# Reading a minibinder interface on NifU

The binder covers a largely helical surface of the bacterial nitrogen fixation protein NifU, where hydrophobic side chains lie among charged groups and exposed loop backbone. It is a 65-residue minibinder that makes contact mainly through its second and third helices.

Target sequence: MSDLTDLYQTVILDHNKRPRNRGKPPAANRVATGDNPTCGDSCTVYLQLDGDRIADIGFEGSGCAISQASASLMTTRLKGKTAAEAAADYEQFRHIVTTGEQPEEFDELAAFAGVHAYPARIKCATLSWHAALEALRNGRPSSAV

Starting binder: QFPYTLEEALAISPRFRELYRQMLEIHEENMAALAGKLSEEDIERRFADFEHDVMIIFGPSVANQ

Backbone model:
């Protein structure tokens, strides 16, 4: 068994200190917001879709350390991917956070495995991913009134 | 779920103290951005959530001190 605890803690700390892709991309054309009414977390995900590919992605919102780090990591994983690839990445993440199963090799998604013991925190970890998938399926075009 | 309380982890682990300090700074910045928009109850709840999250994320390293 490899000792990856410090690396995974560093992943979460780093994504909280230096959020990736925070903000609205200039050419965003899809948007969706997820809310967790139990804890008050909120996450808005913006996509620039070119066909079925995520050319750019950003997020905004307020939330706990777990939800913010998850949103930041999610944007780095999904940028450049198709909707099908994004759904596959989410299913991998969902498996990790619901079961606690860690892969043999280092994978940043496994930084969140510890939340499996805390059902309320599973919702925090998945909030941004659900918003991203909603933006892919049903997201409103980003147009000003 | 951890063998240590937050106070015990802070007392015995220099690494945990530093991680907590950095996360607290981030928490305080986030709370300042919400100044005037939260009830006292919301402020207290968010801090309790912060402490629980820090234990989930960083608590496992305390035993490896």
């Amino acid at each position: 068994m490899s000792d990856l605890t410090d690396l995974y803690q560093t992943v979460i700390l780093d994504h909280n200190k230096r959020p990736r892709n925070r903000g609205k991309p200039p050419a965003a054309n899809r948007v969706a917001t997820g809310d967790n009414p139990t804890c008050g977390d909120s996450c808005t995900v913006y996509l620039q879709l070119d066909g079925d590919r995520i050319a750019d992605i950003g997020f905004e919102g307020s939330g706990c350390a777990i939800s913010q780090a998850s949103a930041s990591l999610m944007t780095t994983r999904l940028k450049g991917k198709t909707a099908a690839e994004a759904a596959a990445d989410y299913e991998q993440f969902r498996h990790i956070v619901t079961t606690g199963e860690q892969p043999e090799e280092f994978d940043e998604l496994a930084a969140f495995a510890g939340v499996h013991a805390y059902p309320a925190r599973i919702k925090c970890a998945t909030l941004s991913w659900h918003a991203a998938l909603e933006a892919l399926r049903n997201g409103r075009p980003s147009s000003a009134v | 779920q951890f063998p240590y309380t937050l106070e015990e982890a802070l007392a015995i682990s220099p690494r945990f103290r530093e991680l907590y300090r950095q996360m607290l700074e981030i928490h305080e910045e986030n709370m300042a951005a919400l100044a005037g928009k939260l009830s006292e109850e919301d402020i207290e709840r968010r801090f309790a959530d912060f402490e629980h999250d820090v234990m989930i994320i960083f608590g496992p390293s305390v035993a490896n001190q």

Every structure and binding outcome here comes from computation rather than experiment. Each variant makes substitutions in the binder and is compared with the current lead, initially the starting design.

## L19→I and D49→N

Problem: L19 in helix 2 grazes target Q9 and L13, while D49 in helix 3 forms a salt bridge with target R121. Do these substitutions change the binder's hold?

Solution: Yes, it is predicted to hold on better, and this variant becomes the current lead. I19 makes no steady contact, and N49 hydrogen-bonds to target R121. Binder D53 already pairs with that arginine, so a second acid may be unnecessary.

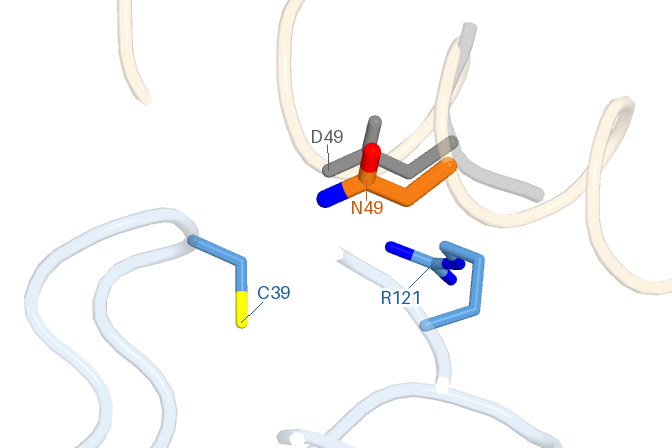
D49→N near target C39 and R121, with the old side chain gray, the new one orange and target residues blue. Dashes in these pictures mark polar contacts in a single prediction; the text goes by what most predictions agree on, which may be fewer bonds.

## M23→E and N49→T

Problem: M23 rests against target L13 and N16, and N49 bonds to target R121. Does this variant stick better?

Solution: No, predicted binding is far worse. E23 adds a hydrogen bond to target N16 but puts a charge beside a leucine, which is probably costly. T49 leaves the arginine for target C64.

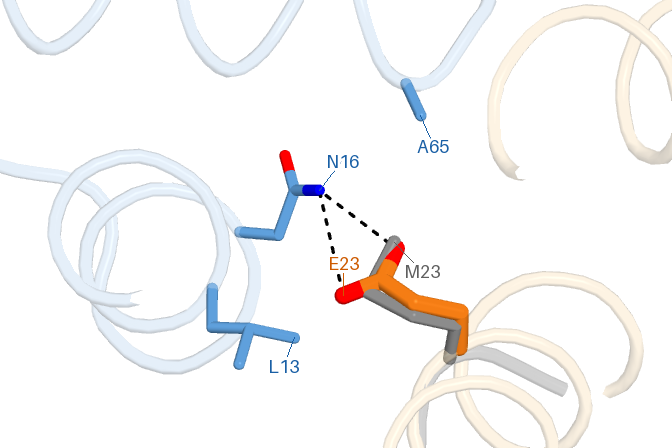
M23→E with target L13, N16 and A65.

## A9→L, M23→L and I26→L

Problem: Binder A9 in helix 1 has no steady contact, M23 meets target L13 and N16, and I26 meets target N16 and K17. How would you characterise the effect?

Solution: It is strongly unfavourable in the model. Binder L9 stays off the target, L23 keeps the methionine's partners, and L26 loses target K17. Such modest contact changes do not explain so large a drop.

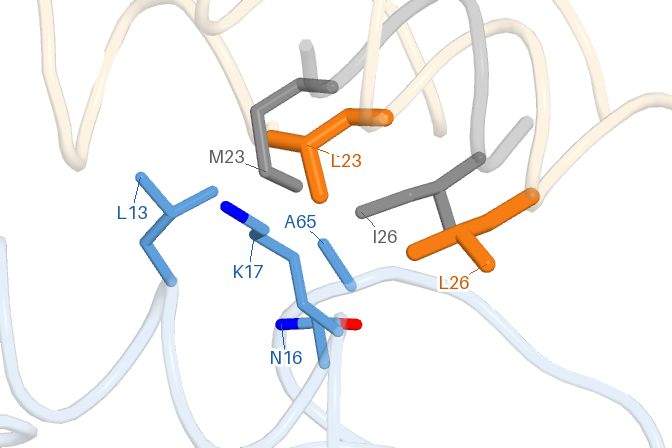
M23→L and I26→L with target L13, N16, K17 and A65.

## Q22→E, N30→R and A48→E

Problem: Q22 hydrogen-bonds to target K17, while N30 and A48 have no steady partners. Do these substitutions reduce the hold?

Solution: No, the predicted hold becomes firmer, and all three pass into the current lead. E22 forms a salt bridge with target K17, and R30 bonds to target N16 and lies against target Q68. E48 makes no steady contact. The charge pairing and the arginine's reach plausibly share the credit.

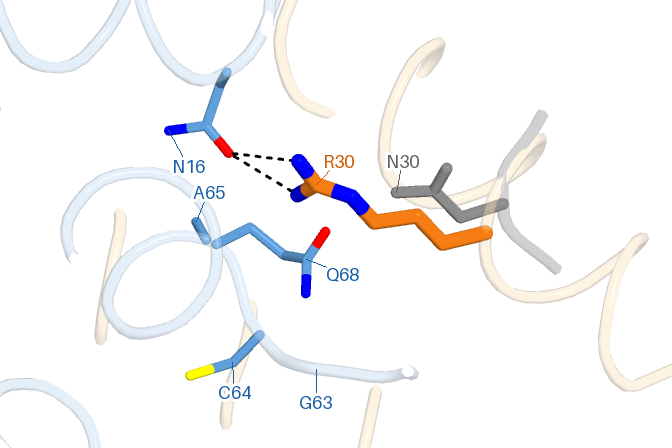
N30→R with target N16, G63, C64, A65 and Q68.

## R15→L and D53→N

Problem: R15 in helix 2 pairs with target D6 and bonds to target Q9. D53 in helix 3 touches target I66 and pairs with target R121. What is the likely effect?

Solution: A large loss in binding is predicted. L15 loses touch with the target, and N53 keeps a hydrogen bond to target R121 without the charge attraction. Losing these salt bridges probably explains the drop.

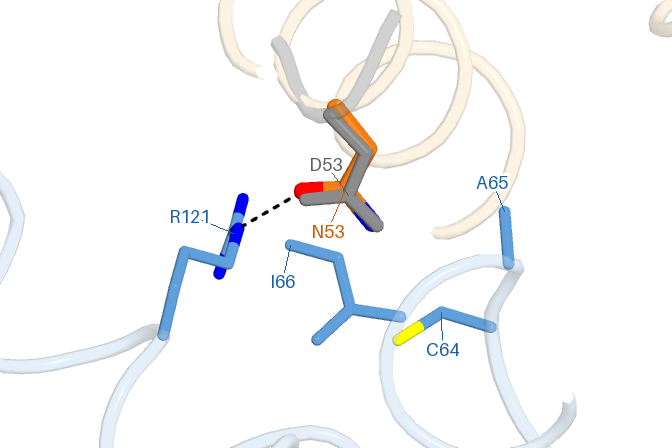
D53→N with target C64, A65, I66 and R121.

## R15→Y, I26→V and I56→Y

Problem: R15 engages target D6 and Q9, I26 touches target N16 and K17, and I56 nestles against target V115, Y118 and R121. Does this variant hold on any differently?

Solution: Yes, it is predicted to lose hold. Y15 only brushes target Q9, while V26 keeps its neighbours. Y56 bonds to the backbone of target G114 and V115, apparently too little compensation for the missing salt bridge at binder position 15.

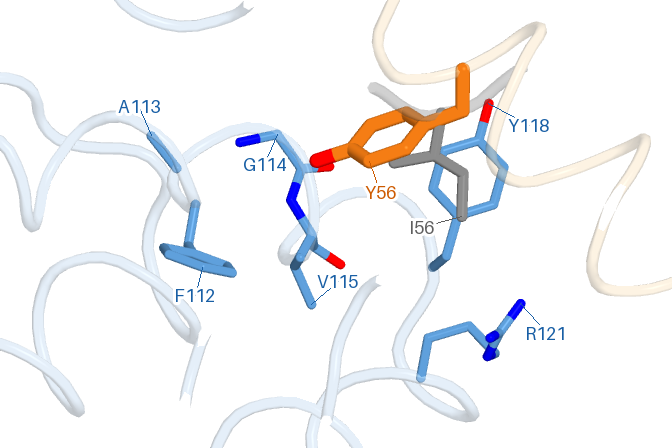
I56→Y with target G114, V115, Y118 and R121.

## R46→Q, N49→A and I56→F

Problem: R46 in helix 3 bonds to the backbone of target G40, N49 touches target R121, and I56 meets target V115, Y118 and R121. Does binding improve?

Solution: No, computed binding is much worse. Q46 bonds to the backbone of target C39, which binder R45 releases. A49 scarcely reaches target R121, and F56 exchanges it for target G114. Weaker grips on both loop and arginine may contribute.

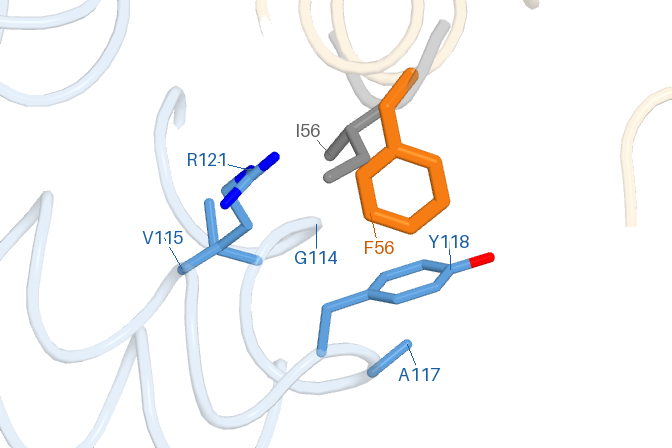
I56→F with target G114, V115, Y118 and R121.

## R15→K, I43→R and H52→T

Problem: R15 engages target D6 and Q9, I43 has no steady contact, and H52 leans on target Y118. How is binding affected?

Solution: The predicted effect is about neutral, so the current lead stays. K15 preserves the salt bridge with target D6, while R43 and T52 make no steady contact. Positive charge seems to be what matters most at position 15.

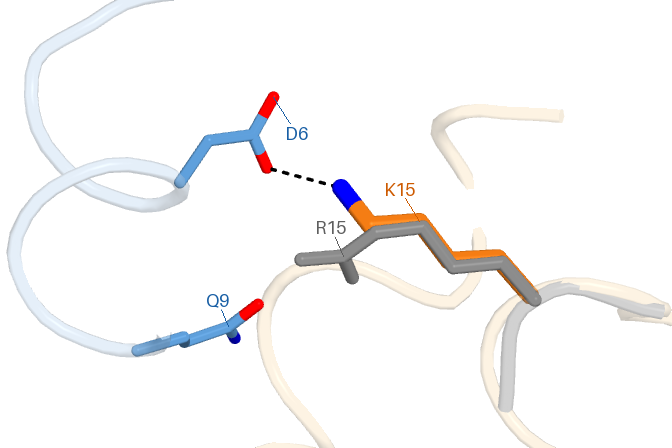
R15→K with target D6 and Q9.

## R45→T, D53→F and S61→T

Problem: R45 bonds to the backbone of target C39, D53 pairs with target R121, and S61, in the loop after helix 3, bonds to target Q9. Is the hold reduced?

Solution: Yes, the modelled hold is greatly reduced, and the binder shifts position. T45 and T61 have no steady partners. F53 lies against target I12, A65 and I66, but hydrophobic contact seems unable to replace the lost polar anchors.

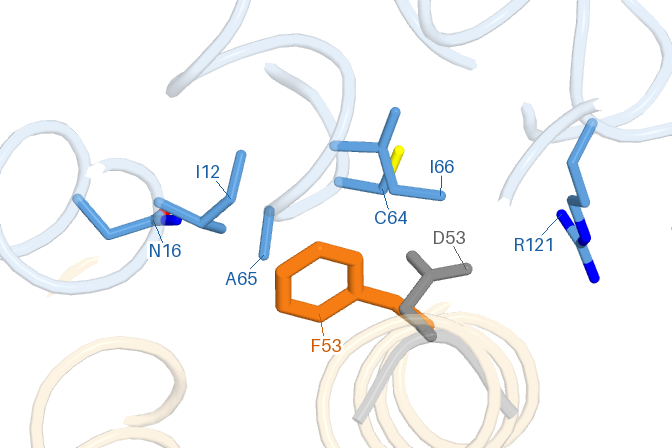
D53→F with target I12, A65, I66 and R121.

## I26→F, I56→R and I57→L

Problem: I26 touches target N16 and K17, I56 meets target V115, Y118 and R121, and I57 covers target I12 and I66. What would you expect?

Solution: The prediction is a large loss. F26 and L57 retain their partners, while R56 bonds to target Y118 and abandons the others. A positive charge probably suits a hydrophobic site beside target R121 poorly.

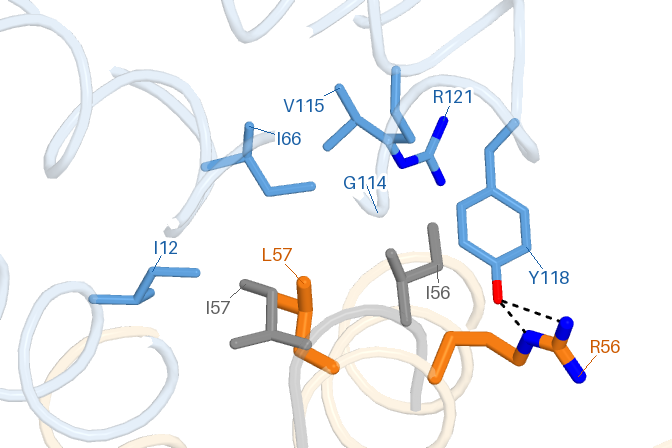
I57→L and I56→R with target I12, I66, V115, Y118 and R121.

## M23→L, N49→E and F58→P

Problem: M23 touches target L13 and N16, N49 touches target R121, and F58 in helix 3 covers target Q9, I12 and L13. Does the hold change?

Solution: Yes, it is predicted to weaken sharply. L23 keeps its partners, and E49 forms a salt bridge with target R121. P58 meets target Y8 and Q9 but uncovers the hydrophobic pair. Proline may also distort the helix, outweighing the added salt bridge.

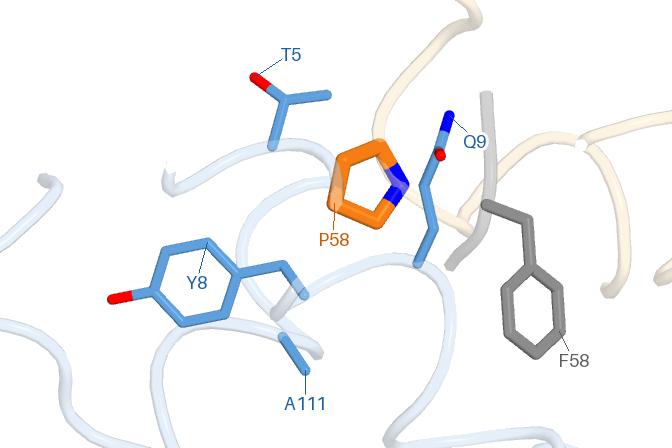
F58→P with target T5, Y8, Q9 and A111, the old binder overlaid on the new pose.

## Q1→N, E22→P and R46→M

Problem: Q1 at the binder's tip grazes target Y118, E22 pairs with target K17, and R46 bonds to target G40. Does this variant stick better?

Solution: No, predicted binding is worse. N1 and M46 make no steady contact, and P22 touches target L13. The likely costs are the lost polar links and a proline within helix 2, where it cannot donate a backbone hydrogen bond.

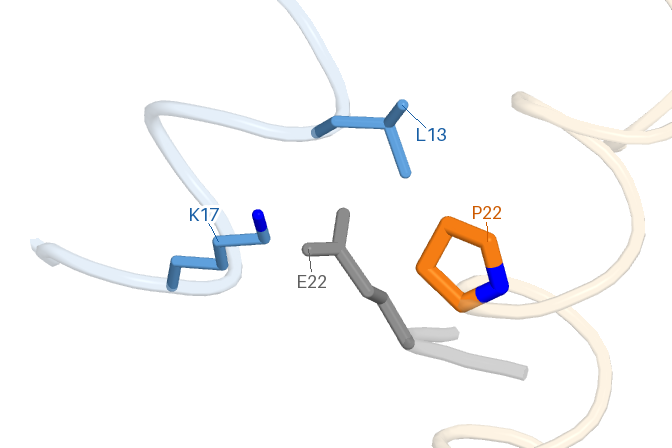
E22→P with target L13 and K17.

## R45→A, R46→L and P60→K

Problem: R45 and R46 hold the backbone of target C39 and G40, while P60 in the terminal loop brushes target Q9. How would you describe the effect?

Solution: It is unfavourable, with computed binding lower and the pose shifted. A45 and K60 lack steady contacts, and L46 only skims target C39. Alanine and leucine side chains cannot donate hydrogen bonds, which probably loosens the grip on this loop.

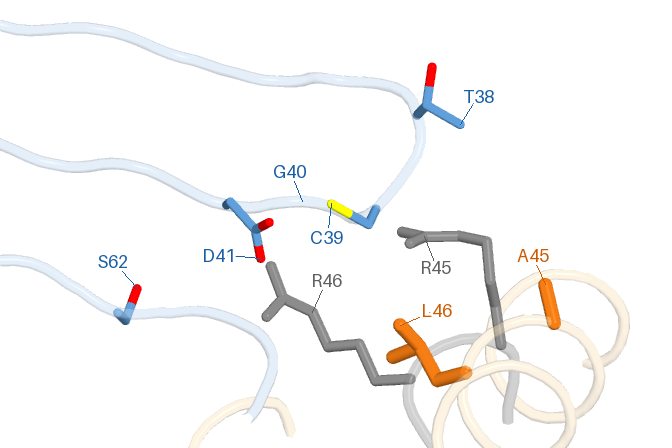
R46→L and R45→A with target T38, C39 and G40.

## R45→K and R46→Q

Problem: R45 and R46 bond to the backbone of target C39 and G40, respectively. Do these substitutions reduce the hold?

Solution: Yes, a steep fall is predicted. K45 hardly reaches target T38, and Q46 bonds to the backbone of target C39. Polar side chains alone seem insufficient, so arginine's reach and broad hydrogen-bonding head may matter. The contacts do not explain why the fall exceeds the previous variant's.

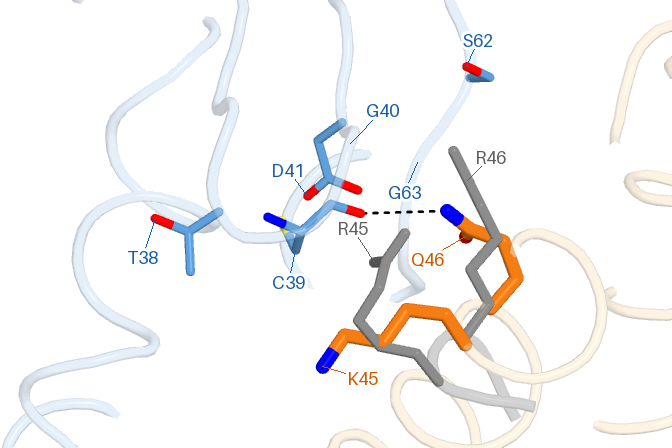
R46→Q and R45→K with target T38, C39 and G40.

## R30→Q, D53→E and P60→R

Problem: R30 engages target N16 and Q68, D53 meets target I66 and R121, and P60 grazes target Q9. What is the likely result?

Solution: Binding is expected to drop heavily. Q30 bonds to the backbone of target G63, E53 keeps the salt bridge, and R60 bonds to target Q102 and the A110 backbone. These contacts do not explain the loss, though helix 2 gives up some of its packing against target N16 and K17.

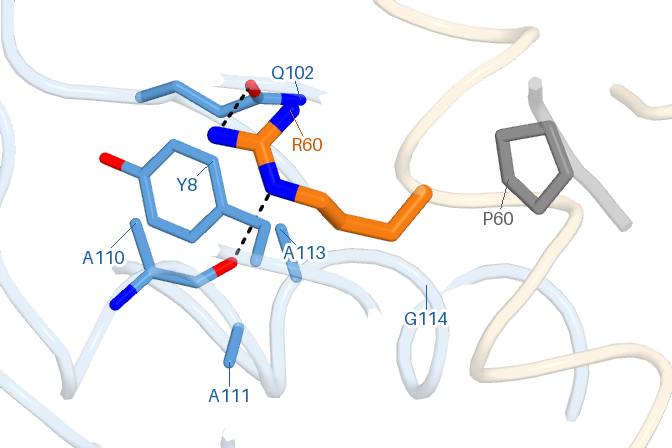
P60→R with target Y8, Q102, A110, A111 and A113, the old binder overlaid on the new pose.

## E48→R, H52→M and F58→Y

Problem: E48 has no steady partner, H52 leans on target Y118, and F58 covers target Q9, I12 and L13. Does the binder hold on differently?

Solution: Yes, the predicted hold is weaker. R48 stays clear, and M52 keeps target Y118. Y58 bonds to the backbone of target Q9 and L13 but loses the hydrophobic packing, perhaps because its hydroxyl repositions the ring.

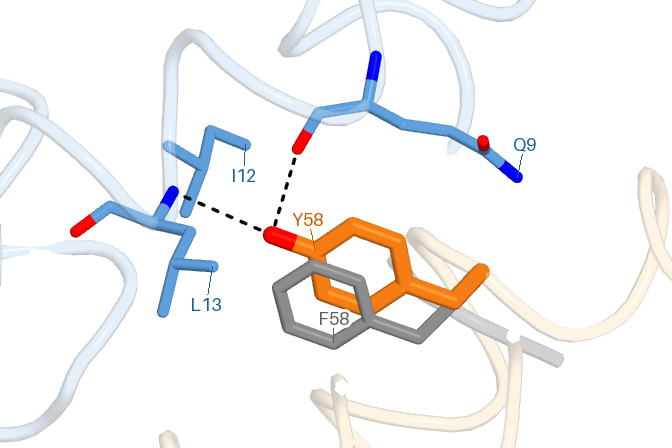
F58→Y with target Q9, I12 and L13.

## M23→L, H52→T and S61→Y

Problem: M23 touches target L13 and N16, H52 touches target Y118, and S61 bonds to target Q9. Does this variant stick better?

Solution: Yes, predicted binding improves, and it becomes the current lead. L23 meets target L13 and A65, and T52 touches target Y118. Y61 lies against target T5 and Y8 and bonds to target Q102 and the A110 backbone, while binder R15 gains a bond to target T10. The other substitutions appeared earlier in variants without gains, so tyrosine is the likeliest contributor, though it is not tested alone.

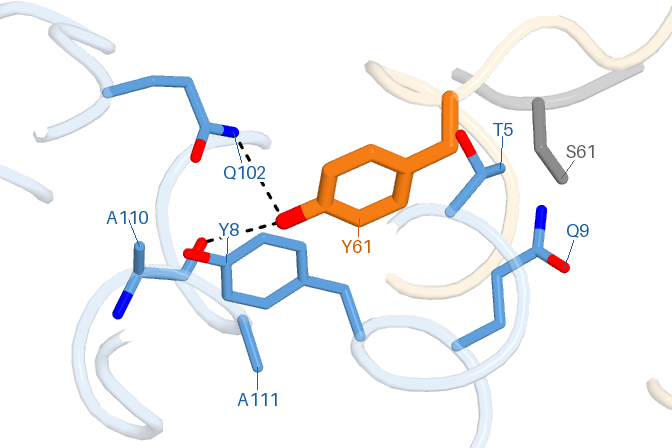
S61→Y with target T5, Y8, Q102 and A110, the old binder overlaid on the new pose.

## E18→K and A35→E

Problem: Neither E18 in helix 2 nor A35 in the following loop touches the target steadily. How would you characterise the effect?

Solution: It is unfavourable in the prediction, so the current lead stays. Neither new side chain makes steady contact. Binder R15 loses its bond to target T10, but the contacts offer no clear explanation.

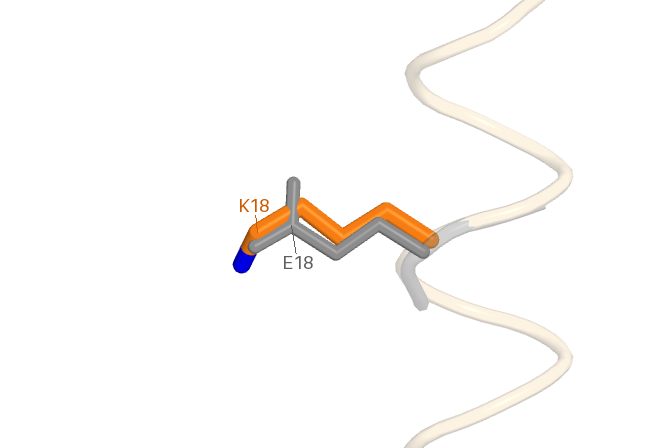
E18→K, with no target residue near enough to draw.

## What this target wants from a binder

The best design carries L19→I, Q22→E, M23→L, N30→R, A48→E, D49→N, H52→T and S61→Y. It is predicted to bind far better than the starting design, with a confidently modelled interface.

Final binder: QFPYTLEEALAISPRFREIYRELLEIHEERMAALAGKLSEEDIERRFENFETDVMIIFGPYVANQ

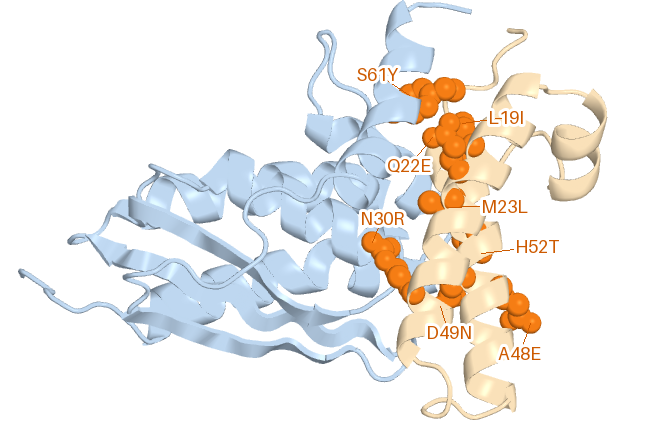
The final complex, with the target pale blue, the binder pale orange and side chains that differ from the start as orange spheres.

Substitutions always come in groups here, so preferences at single positions are inferences. The predictions favor complementary charges: a positive residue at binder position 15 for target D6, glutamate at 22 for target K17, and aspartate at 53 for target R121, with neutral asparagine nearby at 49. They also favor arginines at 45 and 46 by the target's C39 loop. Arginine at 30 reaches target N16 and Q68, although it lies near the like charge of target R22.

For packing, the predictions favor leucine or methionine at binder position 23 against target L13, isoleucines at 56 and 57 over the patch around target I12, I66 and V115, and phenylalanine at 58. Tyrosine at 61 extends the interface toward target Y8 and Q102.

They disfavor charges at 23 or 56, aromatic rings at 53 or 56, prolines within the contacting helices, and trading an established salt bridge for extra contact elsewhere.